# Reshaping a minibinder against an HMA domain-containing protein

The target, an HMA domain-containing protein from unclassified Terriglobia: MTRVQLRYQLLKPVDEALMKSINNAHAIYGIEQIKLQPSLEEILVEYDASRLSIDKVENSLKRAGIPATRILPTPPAPPAPPAAPPA

The starting design, an 81-residue helical minibinder: GPEEDFEKIKEYIEKLSLKEIIEIAKKIPELSNEILTLYGHYKYSDEKSKEMKEFIERNKEEFRKNAKEIAEILKEYLKNQ

Predicted complex (target, then binder):
């Protein structure tokens, strides 16, 4: 099993219906866990990458009634150029 | 045992609203995922759901480690309400 974690921003406020959808999505083949963050704005989706692709995870969330968009890691900022020392 | 702790957690979760469980989870960030996951399981899963039982068994060591502490946290919240 190749466990991978994706981060998703929820596109609507959490209510009872969304909590039910998140819970039911645990039954999806290849989904290992869905972690609703305490902010209620994000979920972390752990899945088996040998069974699902990222696109299939996203489609599975949509079919489960979980409107969310993937949060990509922010690349490290480029190093700032050194400040020119006063000459 | 852990099965007794999970039965207590189920009982306590049935008395809690979504707003209340979120309030609890925000106060204890290191357990928030387990608390919210167990809330969803016990609130929305059919007890006969094979897939949810398998989910718990897959994660049993993680949930079992903290089940007593989670049960006590939920109990104290209900007692003070």
């Amino acid at each position: 099993m190749t466990r991978v974690q994706l981060r998703y921003q929820l596109l609507k406020p959490v209510d009872e219906a969304l909590m039910k959808s998140i819970n039911n999505a645990h039954a999806i083949y290849g989904i290992e866990q869905i972690k609703l963050q305490p902010s209620l704005e994000e979920i972390l989706v752990e899945y088996d990458a040998s069974r699902l692709s990222i696109d299939k995870v996203e489609n599975s969330l949509k079919r489960a009634g979980i409107p969310a968009t993937r949060i990509l890691p922010t690349p490290p900022a480029p190093p700032a150029p050194p400040a020119a020392p006063p000459a | 045992g852990p099965e007794e702790d999970f039965e207590k957690i189920k009982e306590y979760i049935e008395k809690l609203s979504l707003k209340e469980i979120i309030e609890i989870a925000k106060k204890i960030p290191e357990l928030s995922n387990e608390i919210l996951t167990l809330y969803g399981h016990y609130k929305y899963s059919d007890e006969k759901s094979k897939e949810m039982k398998e989910f718990i068994e897959r994660n049993k060591e993680e949930f079992r480690k903290n089940a007593k502490e989670i049960a006590e946290i939920l109990k104290e919240y209900l007692k003070n309400q």

The site spans a target helix, running through E16, M19, N23 and A27, and a strand from E32 to L36 that leads into a loop bearing P38 and L40. Binder helix 2 meets M19 and L40, helix 3 touches both the target helix and the strand, and helix 4 covers H26, A27, E32 and Q33.

All structures here are modelled, and the effects on binding are predicted from them rather than measured. Each step modifies the working design, meaning the best one so far.

## Step 1: T37E

T37E scores below the starting design. The threonine, on binder helix 3, only grazes target I34, and with glutamate the complex cannot be modelled reliably. A longer, charged side chain may fit poorly beside the target strand.

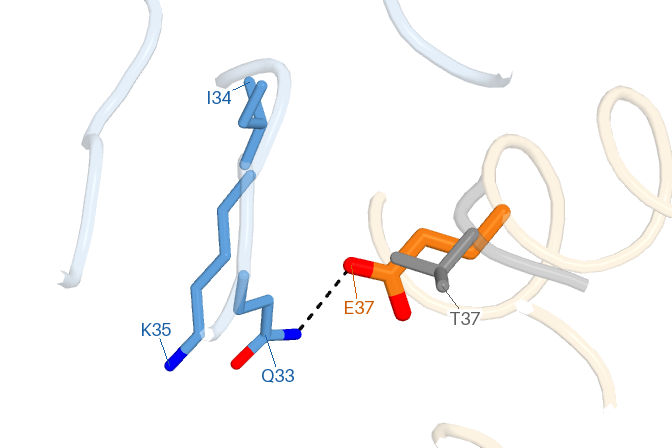
T37E near target Q33, I34 and K35, with the old side chain gray, the new one orange and target residues blue. Each close-up shows one of several predicted models, with close polar atoms joined by dashes; the text follows the consensus of the predictions, so the two can differ.

## Step 2: L18H

L18H leaves predicted binding essentially unchanged and is not kept. On helix 2, the leucine rests against target D15, E16 and M19. Histidine loses M19, but binder I22 and Y39 now reach that methionine, which may compensate.

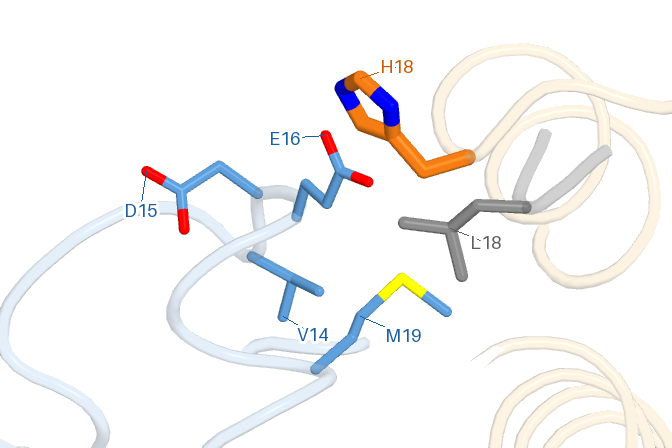
L18H beside target V14, D15, E16 and M19.

## Step 3: I28N, G40A and R58K

Together, I28N, G40A and R58K are computed to be unfavorable. Binder I28, in a loop, has no lasting target contact, G40 hydrogen-bonds through its backbone to target N23, and R58 bonds to the backbone of target E32. The variant has no dependable placement. An added methyl could crowd the interface, or lysine could replace arginine's hydrogen bonding poorly, but the effects cannot be separated.

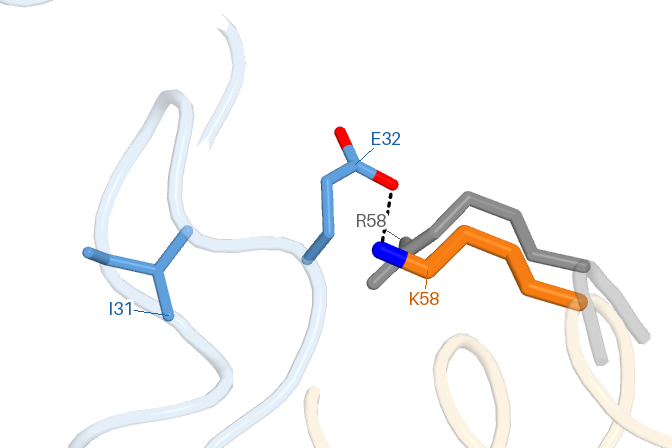
R58K with target I31 and E32.

## Step 4: Y44N

With Y44N, the modelled interaction gets weaker. This helix 3 tyrosine hydrogen-bonds to target E16 and lies across E16, M19 and K20. Asparagine is probably too small to do both jobs, although the variant's docking is too uncertain to inspect.

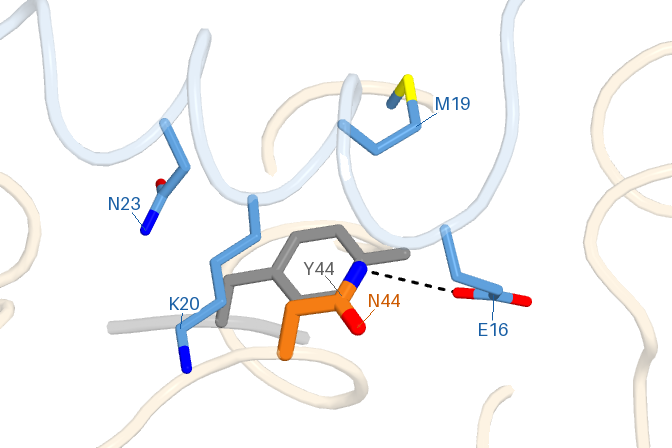
Y44N facing target E16, M19, K20 and N23.

## Step 5: N33Q

N33Q is predicted to boost binding and enters the working design. Either amide, projecting from helix 3, leans on target K35. The new contacts are on helix 4, where binder M52 meets target N24 and binder R58 settles against target E32, so the benefit may come from a small shift in seating.

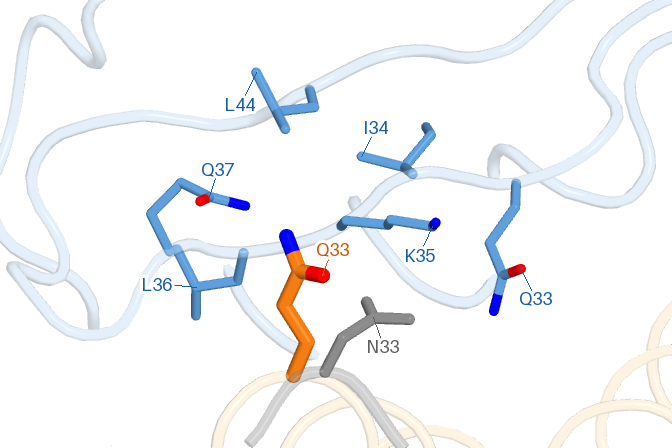
Binder N33Q alongside target Q33, I34, K35, L36 and Q37.

## Step 6: K60I

The modelled interface deteriorates sharply with K60I. Neither side chain at this helix 4 position consistently touches the target, yet binder S45 loses its hydrogen bond to target N23 and binder M52 leaves target N24. The effect looks indirect, and local contacts do not explain it.

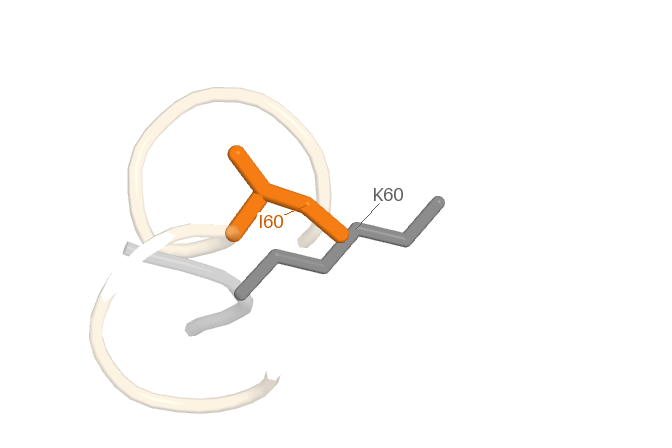
K60I, with no target residue near enough to be drawn.

## Step 7: E62H

E62H scores far below the working design. The helix 4 glutamate just brushes target Q33 and K35, while histidine makes no persistent contact. Binder Y44 also loses its hydrogen bond to target E16. A negative charge near the target's lysine may matter more than such light contact suggests.

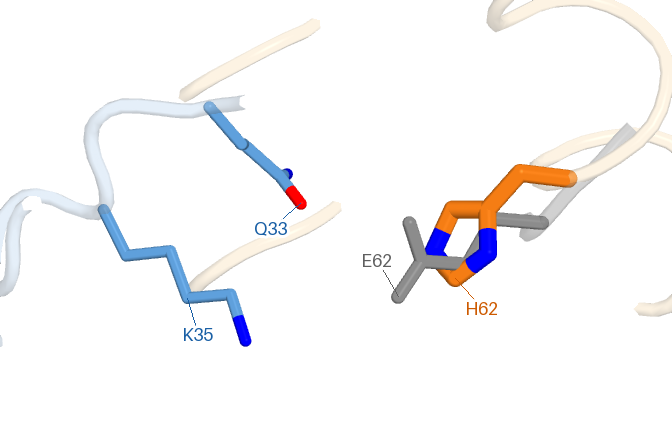
E62H near target Q33 and K35.

## Step 8: E51W

E51W is predicted to diminish binding greatly. Tryptophan touches target A27 as glutamate does, and binder F55 gains contact with target Q33. However, binder M52 comes away from target N24 and H26, and the hydrogen bond from binder Y44 to target E16 disappears. The bulky indole plausibly disturbs how helix 4 sits.

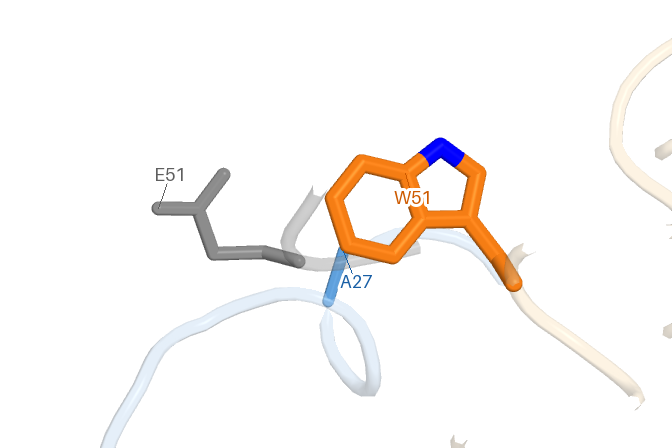
E51W at target A27, with the old binder superimposed on the new pose.

## Step 9: T37H

T37H is computed to be strongly unfavorable. In the working design the threonine skims target Q33, and histidine leaves the binding mode unresolved. Since glutamate also scores lower, the simplest inference is that this position has little room for a larger side chain.

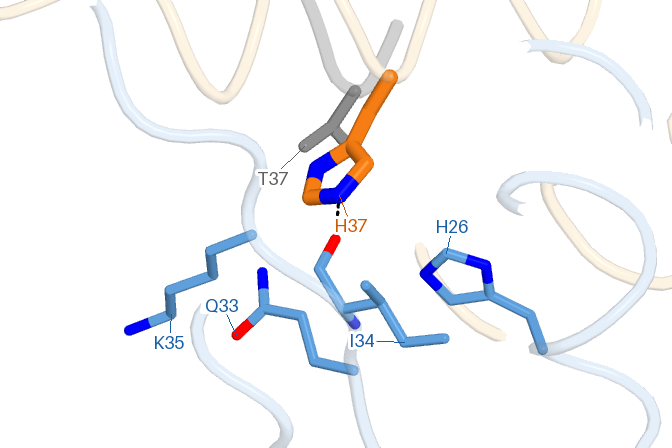
T37H among target H26, Q33, I34 and K35.

## Step 10: L18I, S32Y and G40H

Combining L18I, S32Y and G40H makes the modelled interaction much weaker. Beforehand, binder L18 covers target D15, E16 and M19, binder S32 touches target P38, and binder G40 lies just at the reach of target M19 and N23. No trustworthy complex emerges afterward. As in step 3, replacing the glycine could cause crowding, but neither step isolates it.

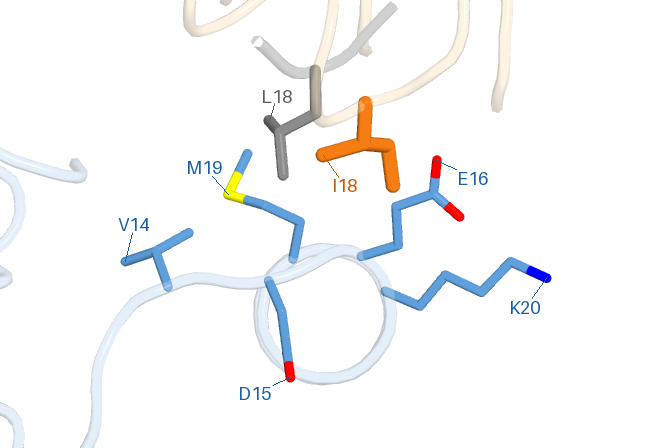
L18I with target V14, D15, E16, M19 and K20.

## Step 11: S32H

S32H scores below the working design. From helix 3, histidine keeps the serine's contact with target P38 and adds a hydrogen bond to the backbone of target L36, while binder R58 stops packing against target E32. The new bond may not repay that loss and the cost of stripping water from its partners.

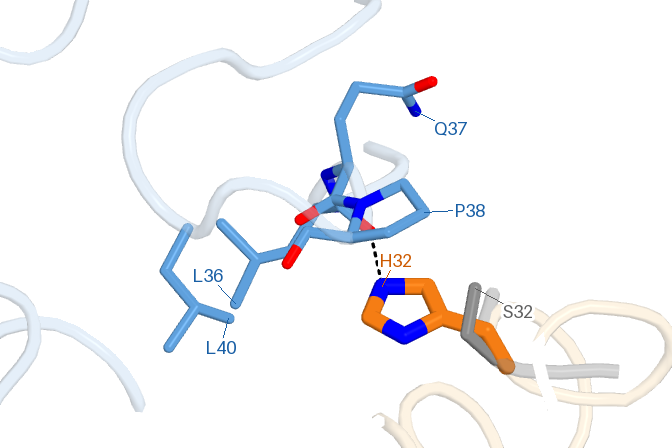
S32H beside target L36, Q37, P38 and L40.

## Step 12: N59L

The modelled interface improves greatly with N59L, and the change is carried forward. The helix 4 asparagine hydrogen-bonds to target Q33, whereas leucine has no consistent target contact in this model, so the contacts do not account for the gain. Leucine favors helices more than asparagine does and might steady this one.

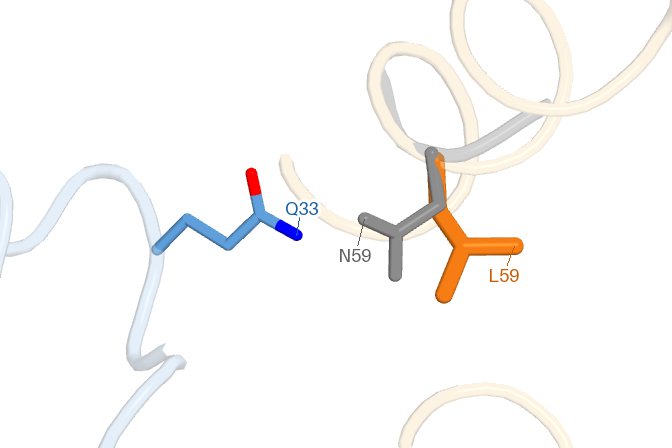
N59L next to target Q33.

## Step 13: M52V

M52V is predicted to diminish binding severely. Methionine reaches from helix 4 to target N24, H26 and A27, and the short, branched valine holds none of them. Hydrogen bonds from binder Y39 and Y44 to target E16, and from binder H41 to target N23, also go. Binder Y44 gains a backbone bond to target N23 and binder F55 meets target Q33, apparently too little to replace methionine's reach.

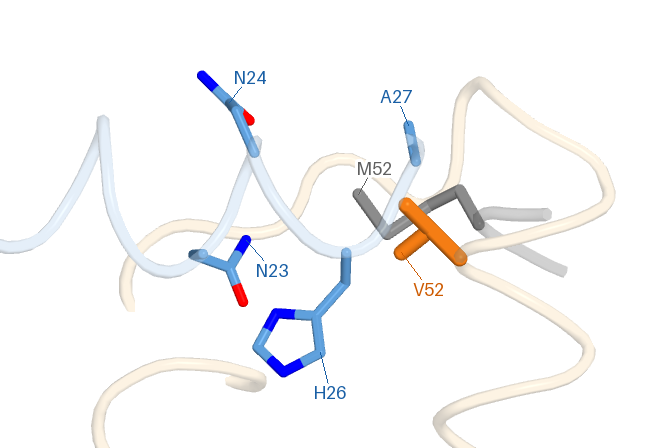
M52V opposite target N23, N24, H26 and A27.

## Step 14: Q33N, L36F and F55A

With Q33N, L36F and F55A, the modelled interaction gets stronger, and all three join the working design. Binder L36 touches only the target's own L36, while phenylalanine spans target M19, L36 and L40, a hydrophobic patch well suited to a broad ring. The restored binder N33 still lies against target K35 and hydrogen-bonds to target Q33. Binder A55, though small, retains contact with target H26.

Elsewhere, binder K26 meets target L40, binder M52 meets target N23, and binder Y44 shifts its packing from target N23 to E16. Filling the patch is an attractive explanation, but the credit belongs to the set.

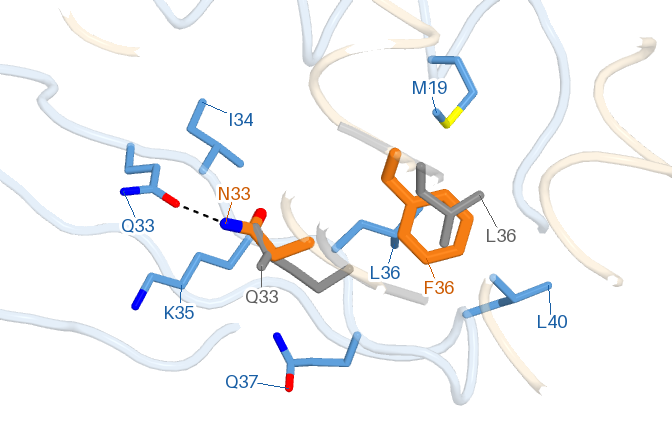
Binder L36F and Q33N with target M19, Q33, K35, L36 and L40.

## Step 15: F36L, H41Y and L59N

The combination of F36L, H41Y and L59N scores far below the working design. Leucine at binder position 36 gives up target M19 and L40. Binder L59, by now nestled against target H26 and Q33, trades that packing for asparagine's hydrogen bond to Q33. Binder Y41 preserves the backbone bond to target N23, but binder Y44 loses its bond to the backbone of target E16. Reduced nonpolar packing is a plausible cause, though no change is tested alone here.

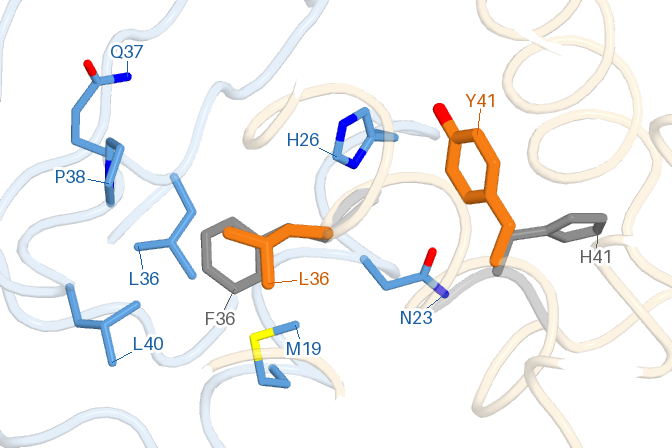
F36L and H41Y against target M19, N23, H26, L36 and L40.

## Step 16: K26L

K26L is computed to be highly unfavorable. The helix 2 lysine lies against target L40, presumably through its aliphatic stem. Leucine might seem a natural partner there, yet the variant finds no well-defined position on the target. That contact alone does not explain so large a drop.

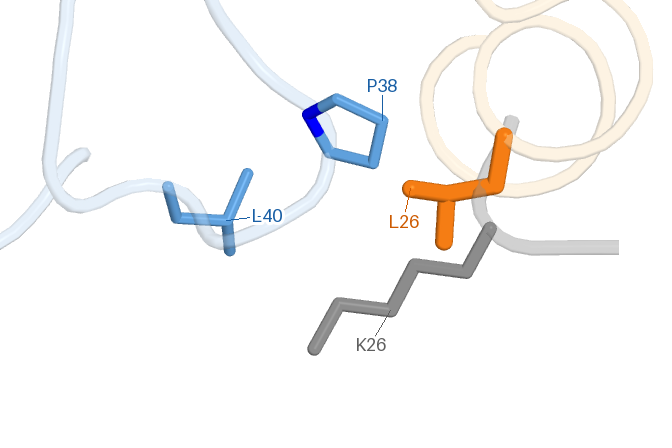
K26L near target P38 and L40, with the variant overlaid on the earlier design's pose.

## Step 17: F36L, H41Y and M52I

Under F36L, H41Y and M52I, the modelled interface deteriorates substantially. Binder position 36 loses target M19, and binder I52 keeps target A27 but not N23. Binder Y41 swaps the backbone bond to target N23 for packing against N23 and H26 and a hydrogen bond to H26. Binder Y44 gains a backbone bond to target N23 but loses one to E16, and binder N33 and S45 lose their bonds to target Q33 and N23, respectively. The new contacts seem unable to offset this wider disruption.

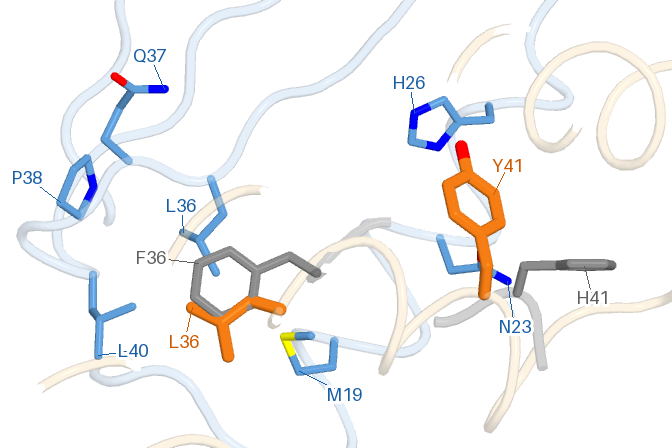
F36L and H41Y shown with target M19, N23, H26, L36 and L40.

## Step 18: I22K, M52R and L59N

I22K, M52R and L59N are jointly predicted to diminish binding. Binder K22 keeps isoleucine's contact with target L40 and reaches V14, bonding to its backbone. Binder R52 hydrogen-bonds to target N24 in place of packing against N23 and A27, and binder N59 scarcely reaches target H26 and Q33. Binder P29 gains target P38, binder K26 loses target L40, and binder N33 redirects its bond from target Q33 to the backbone of target L36. The added polar contacts may be a poor exchange for the lost packing.

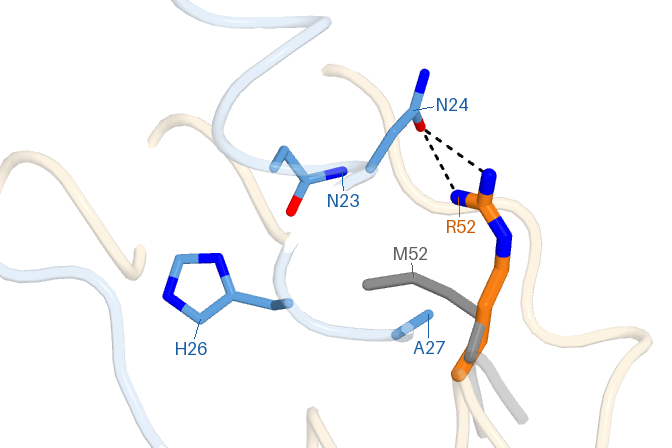
M52R facing target N23, N24, H26 and A27.

## The final design and what the target wants

The best design comes from step 14. It differs from the start by L36F, F55A and N59L, and scores far above it.

Its sequence: GPEEDFEKIKEYIEKLSLKEIIEIAKKIPELSNEIFTLYGHYKYSDEKSKEMKEAIERLKEEFRKNAKEIAEILKEYLKNQ

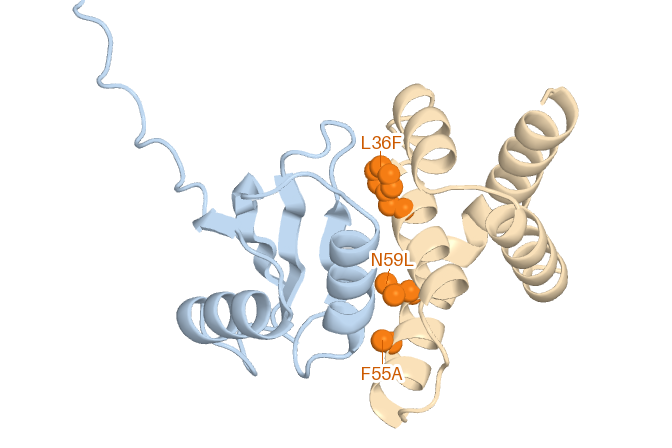
The whole final complex, with the target pale blue, the binder pale orange and side chains that differ from the start as orange spheres.

The predictions favor nonpolar coverage of target M19, L36 and L40, with an aromatic ring at binder position 36 supported by binder L18, I22, K26 and Y39. Along the target helix, they favor a tyrosine at binder position 44 that both packs and bonds to target E16, and a long, flexible methionine at 52 over target N23 and A27. Leucine is preferred to asparagine at 59, where it ends up against target H26 and Q33. Alanine suffices at 55, at least with its companion changes.

Polar contacts complete the modelled interface. Target N23 hydrogen-bonds to binder S45 and the backbones of binder G40 and H41. Binder R58 forms a salt bridge with target E32 and bonds to the target backbone at H26, I31 and E32. Binder E62 pairs with target R3 and, like binder N33, bonds to target Q33.

On the binder, the predictions argue against larger residues at 37, histidine at 32 or 62, tryptophan at 51, shorter side chains at 44 or 52, and hydrophobic replacements for K26 or K60. Keeping G40 looks prudent, though it is never changed alone. They also caution against giving up packing merely to gain a hydrogen bond.